# Designing a minibinder against a Qin prophage protein

The target is a bacterial Qin prophage protein.

Target sequence: MDQVVIFKQIFDKVRNDLNYQWFYSELKRHNVSHYIYYLATENVHIVLKNDNTVLLKGLKNIVSVKFSKDRHLIETTSNKLKSREITFQEYRRNLAKAGVFSVGYKYPRTKKILLYL

Starting binder sequence: MSIKEKFKKLLEKLRKLIEKIIKFLKEKGVLENEAVKEFLKYLIDAYSFLLEKGSEETYEELKKFYSQVKEYFKEFKKDPGKIKLIEID

Predicted starting complex, target first:
Amino acid sequence: MDQVVIFKQIFDKVRNDLNYQWFYSELKRHNVSHYIYYLATENVHIVLKNDNTVLLKGLKNIVSVKFSKDRHLIETTSNKLKSREITFQEYRRNLAKAGVFSVGYKYPRTKKILLYL
Amino acid sequence: MSIKEKFKKLLEKLRKLIEKIIKFLKEKGVLENEAVKEFLKYLIDAYSFLLEKGSEETYEELKKFYSQVKEYFKEFKKDPGKIKLIEID
């Protein structure tokens, strides 16, 4: 199976079922070093441990990221996603409203969020 | 002018604005800052997306995005070091 198709399936699945334990184990199994998810486009830039890159292209709509620095909204929307109170698309919209440009992950570290302070 | 032509012109204006931002950040000596690099990747990613997949139907979204990039540049001129990478959960 093509590597782009494999990663697209992994990211699509976690966005629907929010099973991040499974998701991170899949990233580890596929030798992912880190990835960056861009909120405006939903593009994902995946970097493998061998420094090869995989681009998952977003679908259709660009979302404007507001000029904001609402850290409280970031924390509350992250907690709501963990508790499955909101969908991934609601999470994305809330992060954009809070001023978040991108979300990165680097194994074994936690998420990084880019915003203007 | 048609919406298609307006979209193309505004997309070109966005490209030029991004070039201005890169030039400004280079002149301020902050291009090697990790948060600045990620911000520029964000802008380039969005521009590339609009170039590849944009159309008349995305013109309103392009207008909103262009206006926000102008606001980012205005804020960068005040303090280019305020953009940060933060870790959560």
């Amino acid at each position: 199976m093509d590597q782009v198709v494999i990663f697209k399936q992994i990211f699509d699945k976690v966005r629907n079922d929010l099973n991040y334990q499974w998701f991170y184990s899949e990233l580890k199994r596929h030798n992912v070093s880190h990835y960056i998810y861009y909120l405006a486009t939903e593009n994902v830039h995946i970097v493998l441990k061998n420094d090869n890159t995989v681009l998952l292209k977003g679908l259709k709509n660009i979302v404007s990221v507001k000029f904001s620095k609402d850290r409280h909204l970031i924390e509350t929307t992250s907690n709501k996603l963990k508790s499955r109170e909101i969908t991934f698309q609601e999470y994305r919209r809330n992060l954009a409203k809070a001023g978040v440009f991108s979300v990165g992950y680097k194994y074994p570290r936690t998420k990084k969020i880019l915003l203007y302070l | 002018m048609s919406i298609k032509e307006k979209f193309k012109k505004l997309l070109e204006k966005l490209r030029k604005l991004i070039e201005k931002i890169i030039k400004f950040l280079k002149e301020k000596g902050v291009l090697e800052n990790e948060a600045v690099k990620e911000f520029l990747k964000y802008l380039i990613d969005a521009y590339s997306f609009l170039l590849e997949k944009g159309s008349e139907e995305t013109y309103e979204e392009l207008k909103k995005f262009y206006s926000q990039v102008k606001e980012y540049f205005k804020e960068f001129k005040k303090d280019p070091g305020k953009i940060k990478l933060i870790e959560i959960d």

All structures and outcomes described here are model predictions, and none is an experimental measurement.

## 1. Asp45Val and Glu61Arg

Substituting Asp45Val and Glu61Arg into the starting binder is predicted to weaken binding. Asp45, on helix 2, hydrogen-bonds to the target's Thr41, Asn43 and His45, while Glu61, on helix 3, rests against the target's Ile62. Valine cannot make those bonds and arginine reverses a charge, but the mutant has no reliable modelled placement to show which matters.

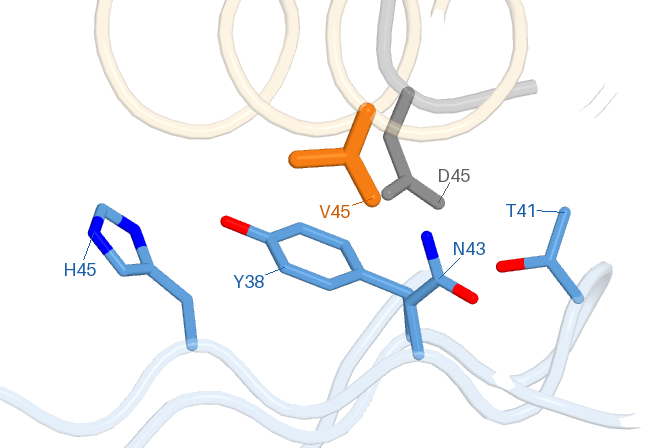
Asp45Val near target Tyr38, Thr41, Asn43 and His45, with the old side chain gray, the new one orange and target residues blue. Each close-up shows one of several predicted models, with close polar atoms joined by dashes; only those that persist from model to model count as bonds in the text.

## 2. Glu34Asp, Asp45Ser, Lys53Asp and Phe65Leu

Together, Glu34Asp, Asp45Ser, Lys53Asp and Phe65Leu leave predicted binding about the same. The short Ser45 only grazes the target's Asn43 and His45, Leu65 loosens the contact with target Ile62, and position 34 stays off the interface. Asp53 gains a salt bridge to target Lys57, which may offset the losses. The starting design remains the current lead.

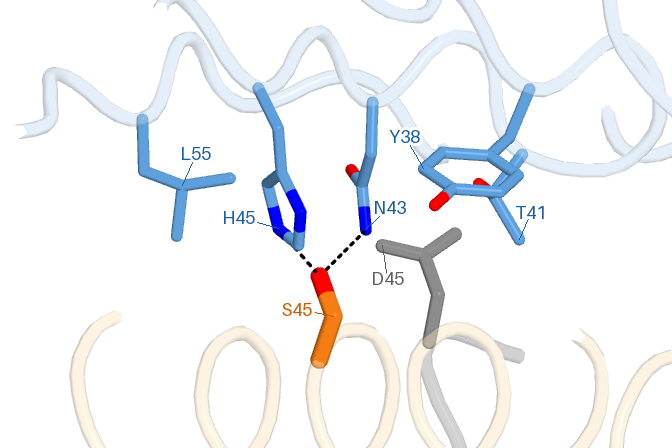
Asp45Ser beside target Tyr38, Thr41, Asn43 and His45.

## 3. Asp79Phe

Asp79Phe makes no appreciable difference to the prediction. This loop residue hydrogen-bonds through its backbone to target Tyr116, whereas the phenylalanine merely brushes target Leu117. A hydrophobic ring generally helps when it is buried, and this one seems to find little cover.

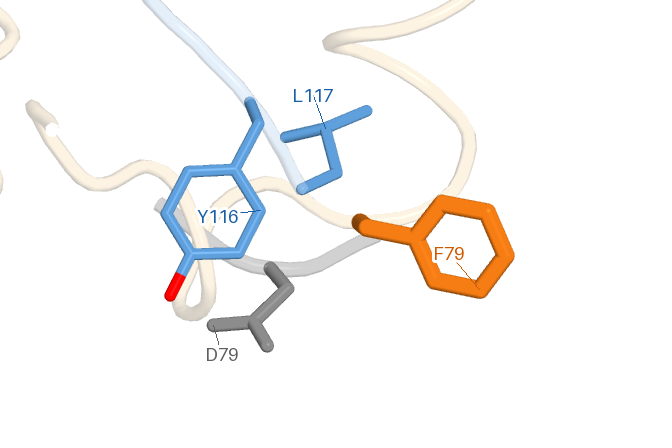
Asp79Phe with target Tyr116 and Leu117.

## 4. Lys82Gln

With Lys82Gln, predicted binding is essentially unchanged. Lys82, in the loop before the binder's strand, lies against the target's Tyr116 and Leu117 and pairs with the latter's backbone. Glutamine keeps touching Leu117 and hydrogen-bonds to target Lys69 instead, apparently an even trade.

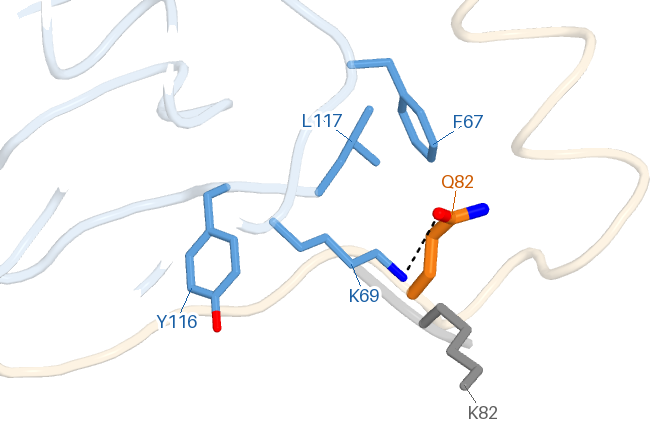
Lys82Gln among target Phe67, Lys69, Tyr116 and Leu117.

## 5. Glu38Ile, Asp79Thr, Lys82Asp and Asp89Ala

The mutant carrying Glu38Ile, Asp79Thr, Lys82Asp and Asp89Ala comes out behind in the prediction. In the current lead, Glu38 on helix 2 touches target Leu114, positions 79 and 82 hold the target's C-terminal end, and Asp89 forms a salt bridge with target Lys82. Alanine cannot keep that bridge, but the modelled complex is too uncertain to single out a cause.

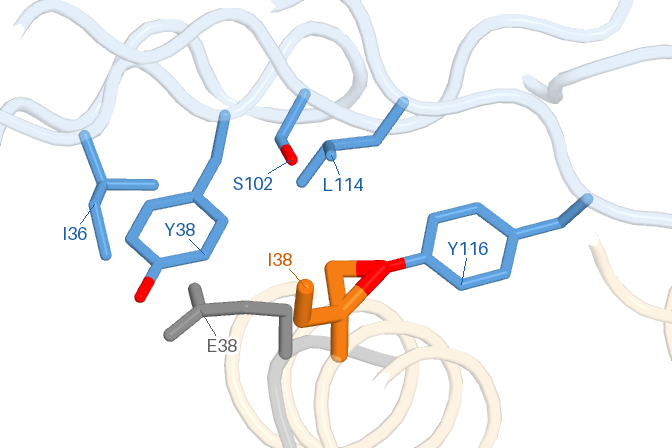
Glu38Ile near target Ile36, Tyr38, Ser102, Leu114 and Tyr116.

## 6. Lys41Tyr, Phe49Ile, Glu52Leu and Glu71Arg

Combining Lys41Tyr, Phe49Ile, Glu52Leu and Glu71Arg is predicted to weaken binding. Binder Lys41 leans on target Tyr38, Phe49 covers the target's Thr41 and its loop from Leu59 to Ile62, and Glu52 pairs with target Lys57. Binder Glu71 has no lasting contact. Losing the ring and the salt bridge could both hurt, although the mutant cannot be positioned well enough to tell.

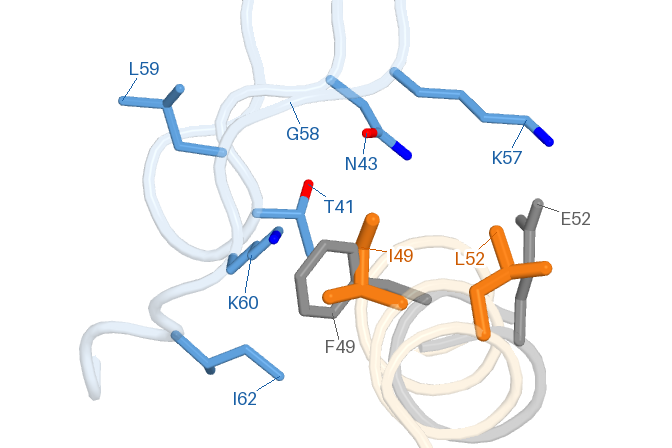
Phe49Ile and Glu52Leu facing target Thr41, Lys57, Leu59, Lys60 and Ile62.

## 7. Phe49Tyr and Glu75Asp

Phe49Tyr with Glu75Asp falls behind the current lead in the prediction. The first adds a hydroxyl to the ring beside target Ile62, and the second shortens a helix 3 side chain that reaches target Phe67 and Tyr116. Aspartate also suits helices less well than glutamate. Without a dependable model of the complex, the cause stays open.

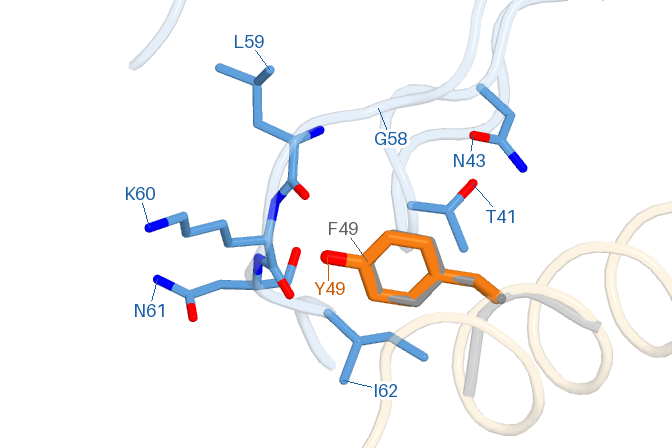
Phe49Tyr, laid onto the earlier design's pose, near target Thr41, Leu59, Asn61 and Ile62.

## 8. Asp45Gln and Ala46Thr

Asp45Gln and Ala46Thr are predicted to strengthen binding greatly. Gln45 keeps contact with target Tyr38 and hydrogen bonds to target Asn43 and His45, giving up the bond to Thr41. Next along helix 2, Thr46 settles against the target's Thr41 and Ile62, which alanine hardly reached. A neutral amide and a better-filled gap are both plausible benefits, and they cannot be separated here. This mutant becomes the current lead.

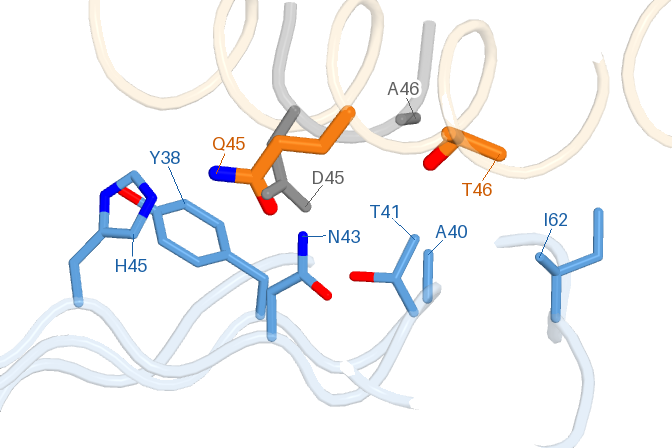
Asp45Gln and Ala46Thr with target Tyr38, Thr41, Asn43, His45 and Ile62.

## 9. Phe49Ile, Glu52Gln, Glu61Asp and Tyr72Ala

Predicted binding weakens with Phe49Ile, Glu52Gln, Glu61Asp and Tyr72Ala. Ile49 leaves the target's Leu59 to Ile62 loop for Asn43, and Gln52 reduces the salt bridge with target Lys57 to a hydrogen bond. Ala72 touches target Phe67 but loses tyrosine's bond to the target's Val65 backbone. Asp61 gains a bond to the target's Ile62 backbone, seemingly too little to compensate.

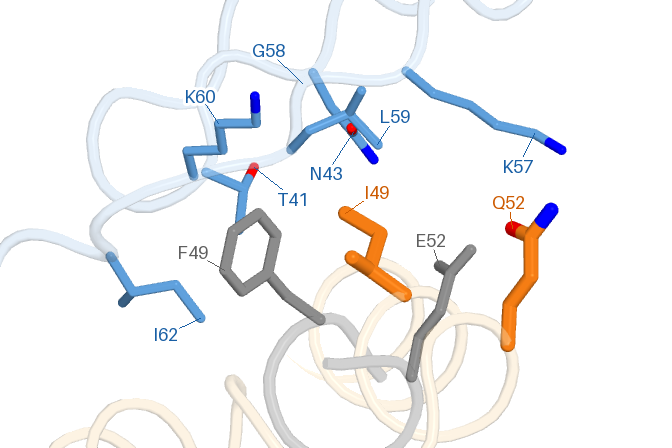
Phe49Ile and Glu52Gln near target Asn43, Lys57, Leu59 and Ile62.

## 10. Tyr42Trp and Phe65Trp

The Tyr42Trp and Phe65Trp mutant comes out far behind in the prediction. Tyr42, on helix 2, sits among the target's Ala40, Val65 and Phe101. Trp42 loses Val65 and reaches target Tyr38 and Thr41, and Trp65 on helix 3 also meets Thr41. Binder Lys41 and Gln45 both lose contact with target Tyr38, suggesting that the added bulk displaces helix 2.

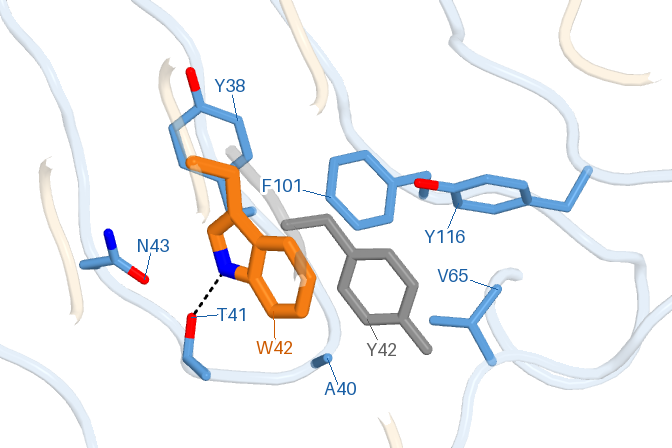
Tyr42Trp among target Tyr38, Ala40, Thr41, Val65 and Phe101.

## 11. Glu34Asp and Lys41Gln

Glu34Asp and Lys41Gln are predicted to weaken binding sharply. Position 34 still makes no persistent contact, and Gln41 lies against target Tyr38 as lysine did. Binder Gln45 fits less closely against target Asn43, and Phe49 loses target Leu59. These modest shifts do not explain so large a drop.

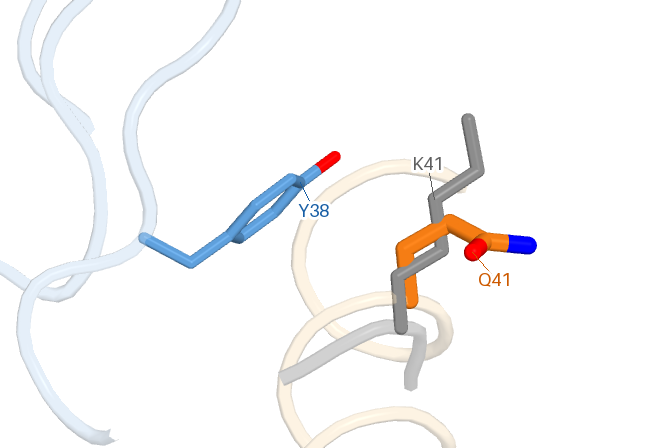
Lys41Gln beside target Tyr38.

## 12. Lys82Ala

Lys82Ala alone comes out far ahead in the prediction and becomes the current lead. Both lysine and alanine touch target Phe67, but binder Tyr72 now reaches that ring too, and binder Ile86 meets target Arg71. A small side chain may let the loop and strand settle closer. Glutamine made no difference here in the starting design, so removing the charge may not be the whole explanation.

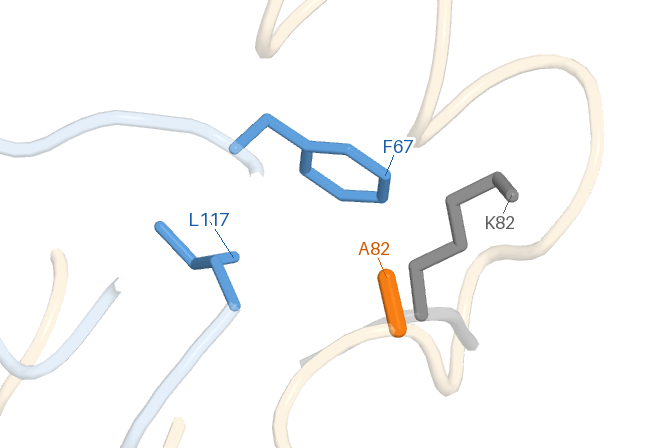
Lys82Ala with target Phe67 and Leu117.

## 13. Glu38Leu and Glu75Ser

Pairing Glu38Leu with Glu75Ser is predicted to weaken binding substantially. Leu38 keeps glutamate's contact with target Leu115 but cannot hydrogen-bond to target Tyr38. Ser75 no longer reaches target Phe67, and binder Thr46 slips off target Ile62. Both mutants that shorten Glu75 fare poorly, which hints that its length matters, though neither isolates it.

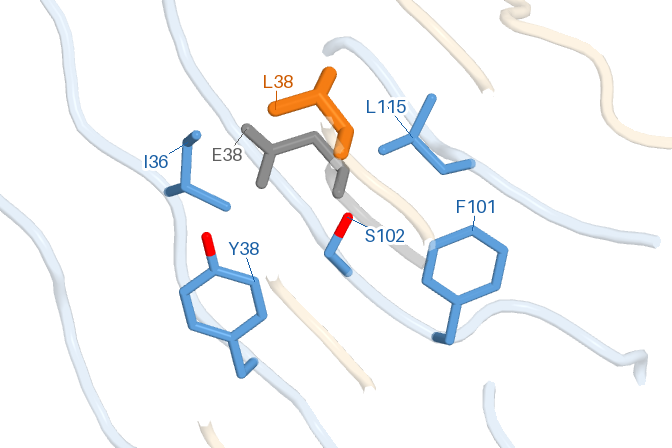
Glu38Leu near target Ile36, Tyr38, Phe101 and Leu115.

## 14. Ile21Val, Glu38Val, Phe49Tyr and Leu85Lys

Ile21Val, Glu38Val, Phe49Tyr and Leu85Lys together are predicted to strengthen binding, and all are carried into the current lead. Val38 trades a hydrogen bond for a snug fit against the target's Ile36, Tyr38 and Leu115, a surface suited to a compact hydrophobic group. Tyr49 keeps target Ile62 but releases Leu59 and Asn61. On the strand, Lys85 touches target Ile113 and Leu115 as leucine did, while Val21 on helix 1 stays away from the target. Val38 is a plausible contributor, but the credit is shared.

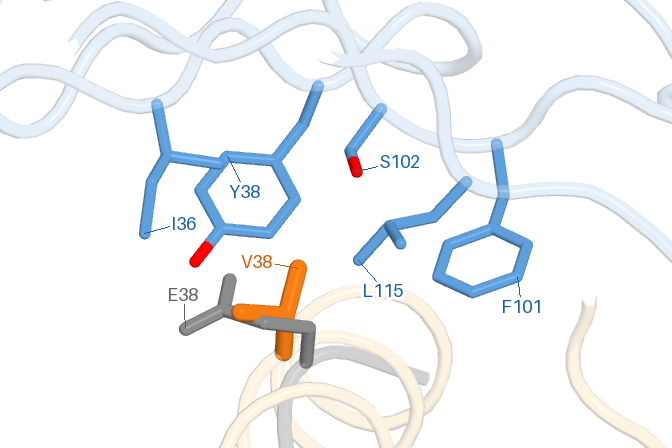
Glu38Val with target Ile36, Tyr38, Phe101 and Leu115.

## 15. Tyr42Glu

On its own, Tyr42Glu is predicted to weaken binding severely. Glutamate hydrogen-bonds to the target's Thr41 and Asn43 but abandons Ala40, Val65 and Phe101. Binder Lys41 and Gln45 also come away from target Tyr38. New polar bonds apparently cannot replace a ring filling this hydrophobic patch.

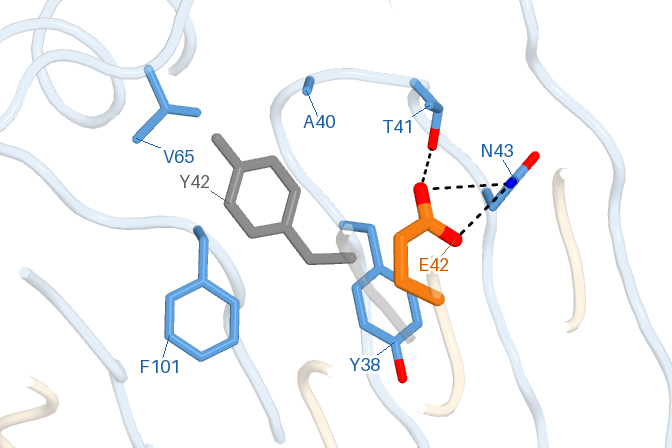
Tyr42Glu among target Ala40, Thr41, Asn43, Val65 and Phe101.

## 16. Lys64Gln

Lys64Gln comes out level with the current lead in the prediction and is not kept. Either side chain on helix 3 only skims target Ser64, so this peripheral position probably contributes little.

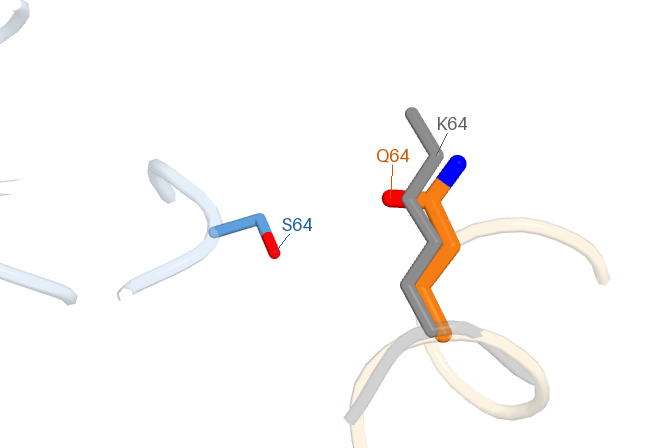
Lys64Gln beside target Ser64.

## 17. Val38Glu and Gln45Ser

Val38Glu with Gln45Ser comes out behind in the prediction. Glu38 retains the target's Ile36 and Leu115 and hydrogen-bonds to Ser102, but leaves Tyr38. Ser45 also loses target Tyr38, along with the hydrogen bond to Asn43. Uncovering that tyrosine from both positions may account for the decline.

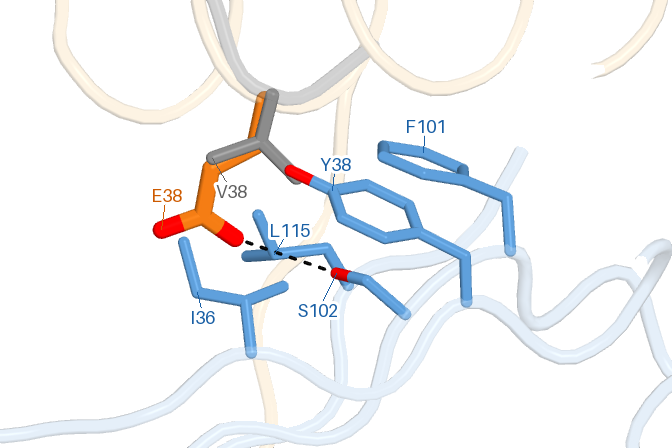
Val38Glu near target Ile36, Tyr38, Ser102 and Leu115.

## 18. Gln45Ile

Gln45Ile leaves predicted binding about where it was and is not kept. Isoleucine gives up the hydrogen bond to target Asn43 but lies against the target's Tyr38, Thr41 and Asn43, and binder Tyr49 gains contact with Thr41. Extra surface contact seems able to stand in for that bond.

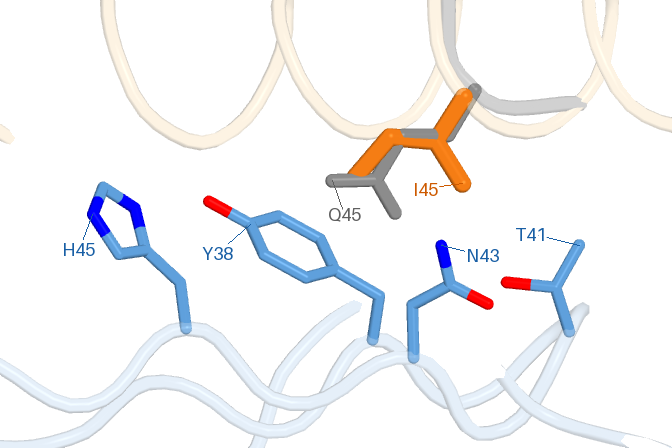
Gln45Ile with target Tyr38, Thr41, Asn43 and His45.

## The final design and what the target wants

Mutant 14 is the best design overall and comes out far ahead of the start in the prediction, with a confidently modelled interface. It carries Ile21Val, Glu38Val, Asp45Gln, Ala46Thr, Phe49Tyr, Lys82Ala and Leu85Lys.

Final binder sequence: MSIKEKFKKLLEKLRKLIEKVIKFLKEKGVLENEAVKVFLKYLIQTYSYLLEKGSEETYEELKKFYSQVKEYFKEFKKDPGAIKKIEID

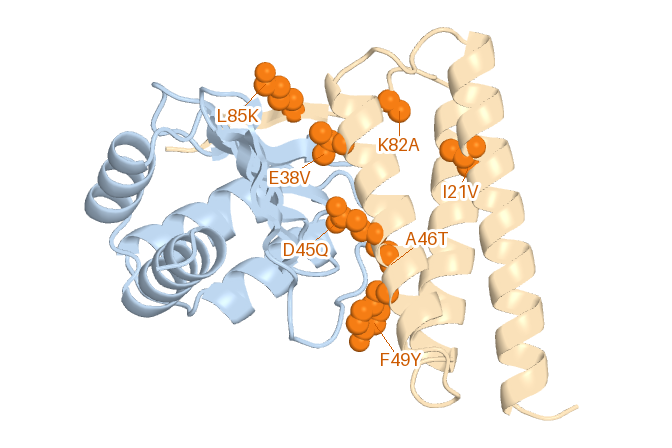
The whole final complex, with the target pale blue, the binder pale orange and side chains that differ from the start as orange spheres.

On helix 2, the predictions most clearly favor Tyr42, whose ring lies among the target's Tyr38, Ala40, Val65 and Phe101. Binder Val38, Lys41 and Gln45 cover target Tyr38 alongside it. Position 45 accepts glutamine or isoleucine, suggesting that sufficient bulk matters more than a hydrogen bond. Threonine at 46 and an aromatic ring at 49, near target Ile62, belong to the favored combinations. Valine's value at 38 is less certain, since mutants with isoleucine or leucine there fall behind, always in company with other substitutions.

On helix 3, the favored design surrounds target Phe67 with Gln68, Glu71, Tyr72 and Glu75, the last also pairing with target Lys69. A small residue at binder position 82 is strongly favored.

The binder's strand pairs its backbone with the target's Lys112, Leu114 and Tyr116, a register shifted by one residue from the start. Binder Ile83 meets target Phe101, Leu115 and Leu117, Ile86 and Ile88 lie against the target helix around Ile74, and Glu87 and Asp89 form salt bridges with target Arg109 and Lys111. These roles rest on the modelled structure, as none is tested alone.

Above all, the predictions argue against replacing Tyr42 with an acid. With less certainty, because the substitutions come in groups, they also disfavor tryptophans at 42 and 65, isoleucine at 49, replacing Lys41 and shortening Glu75.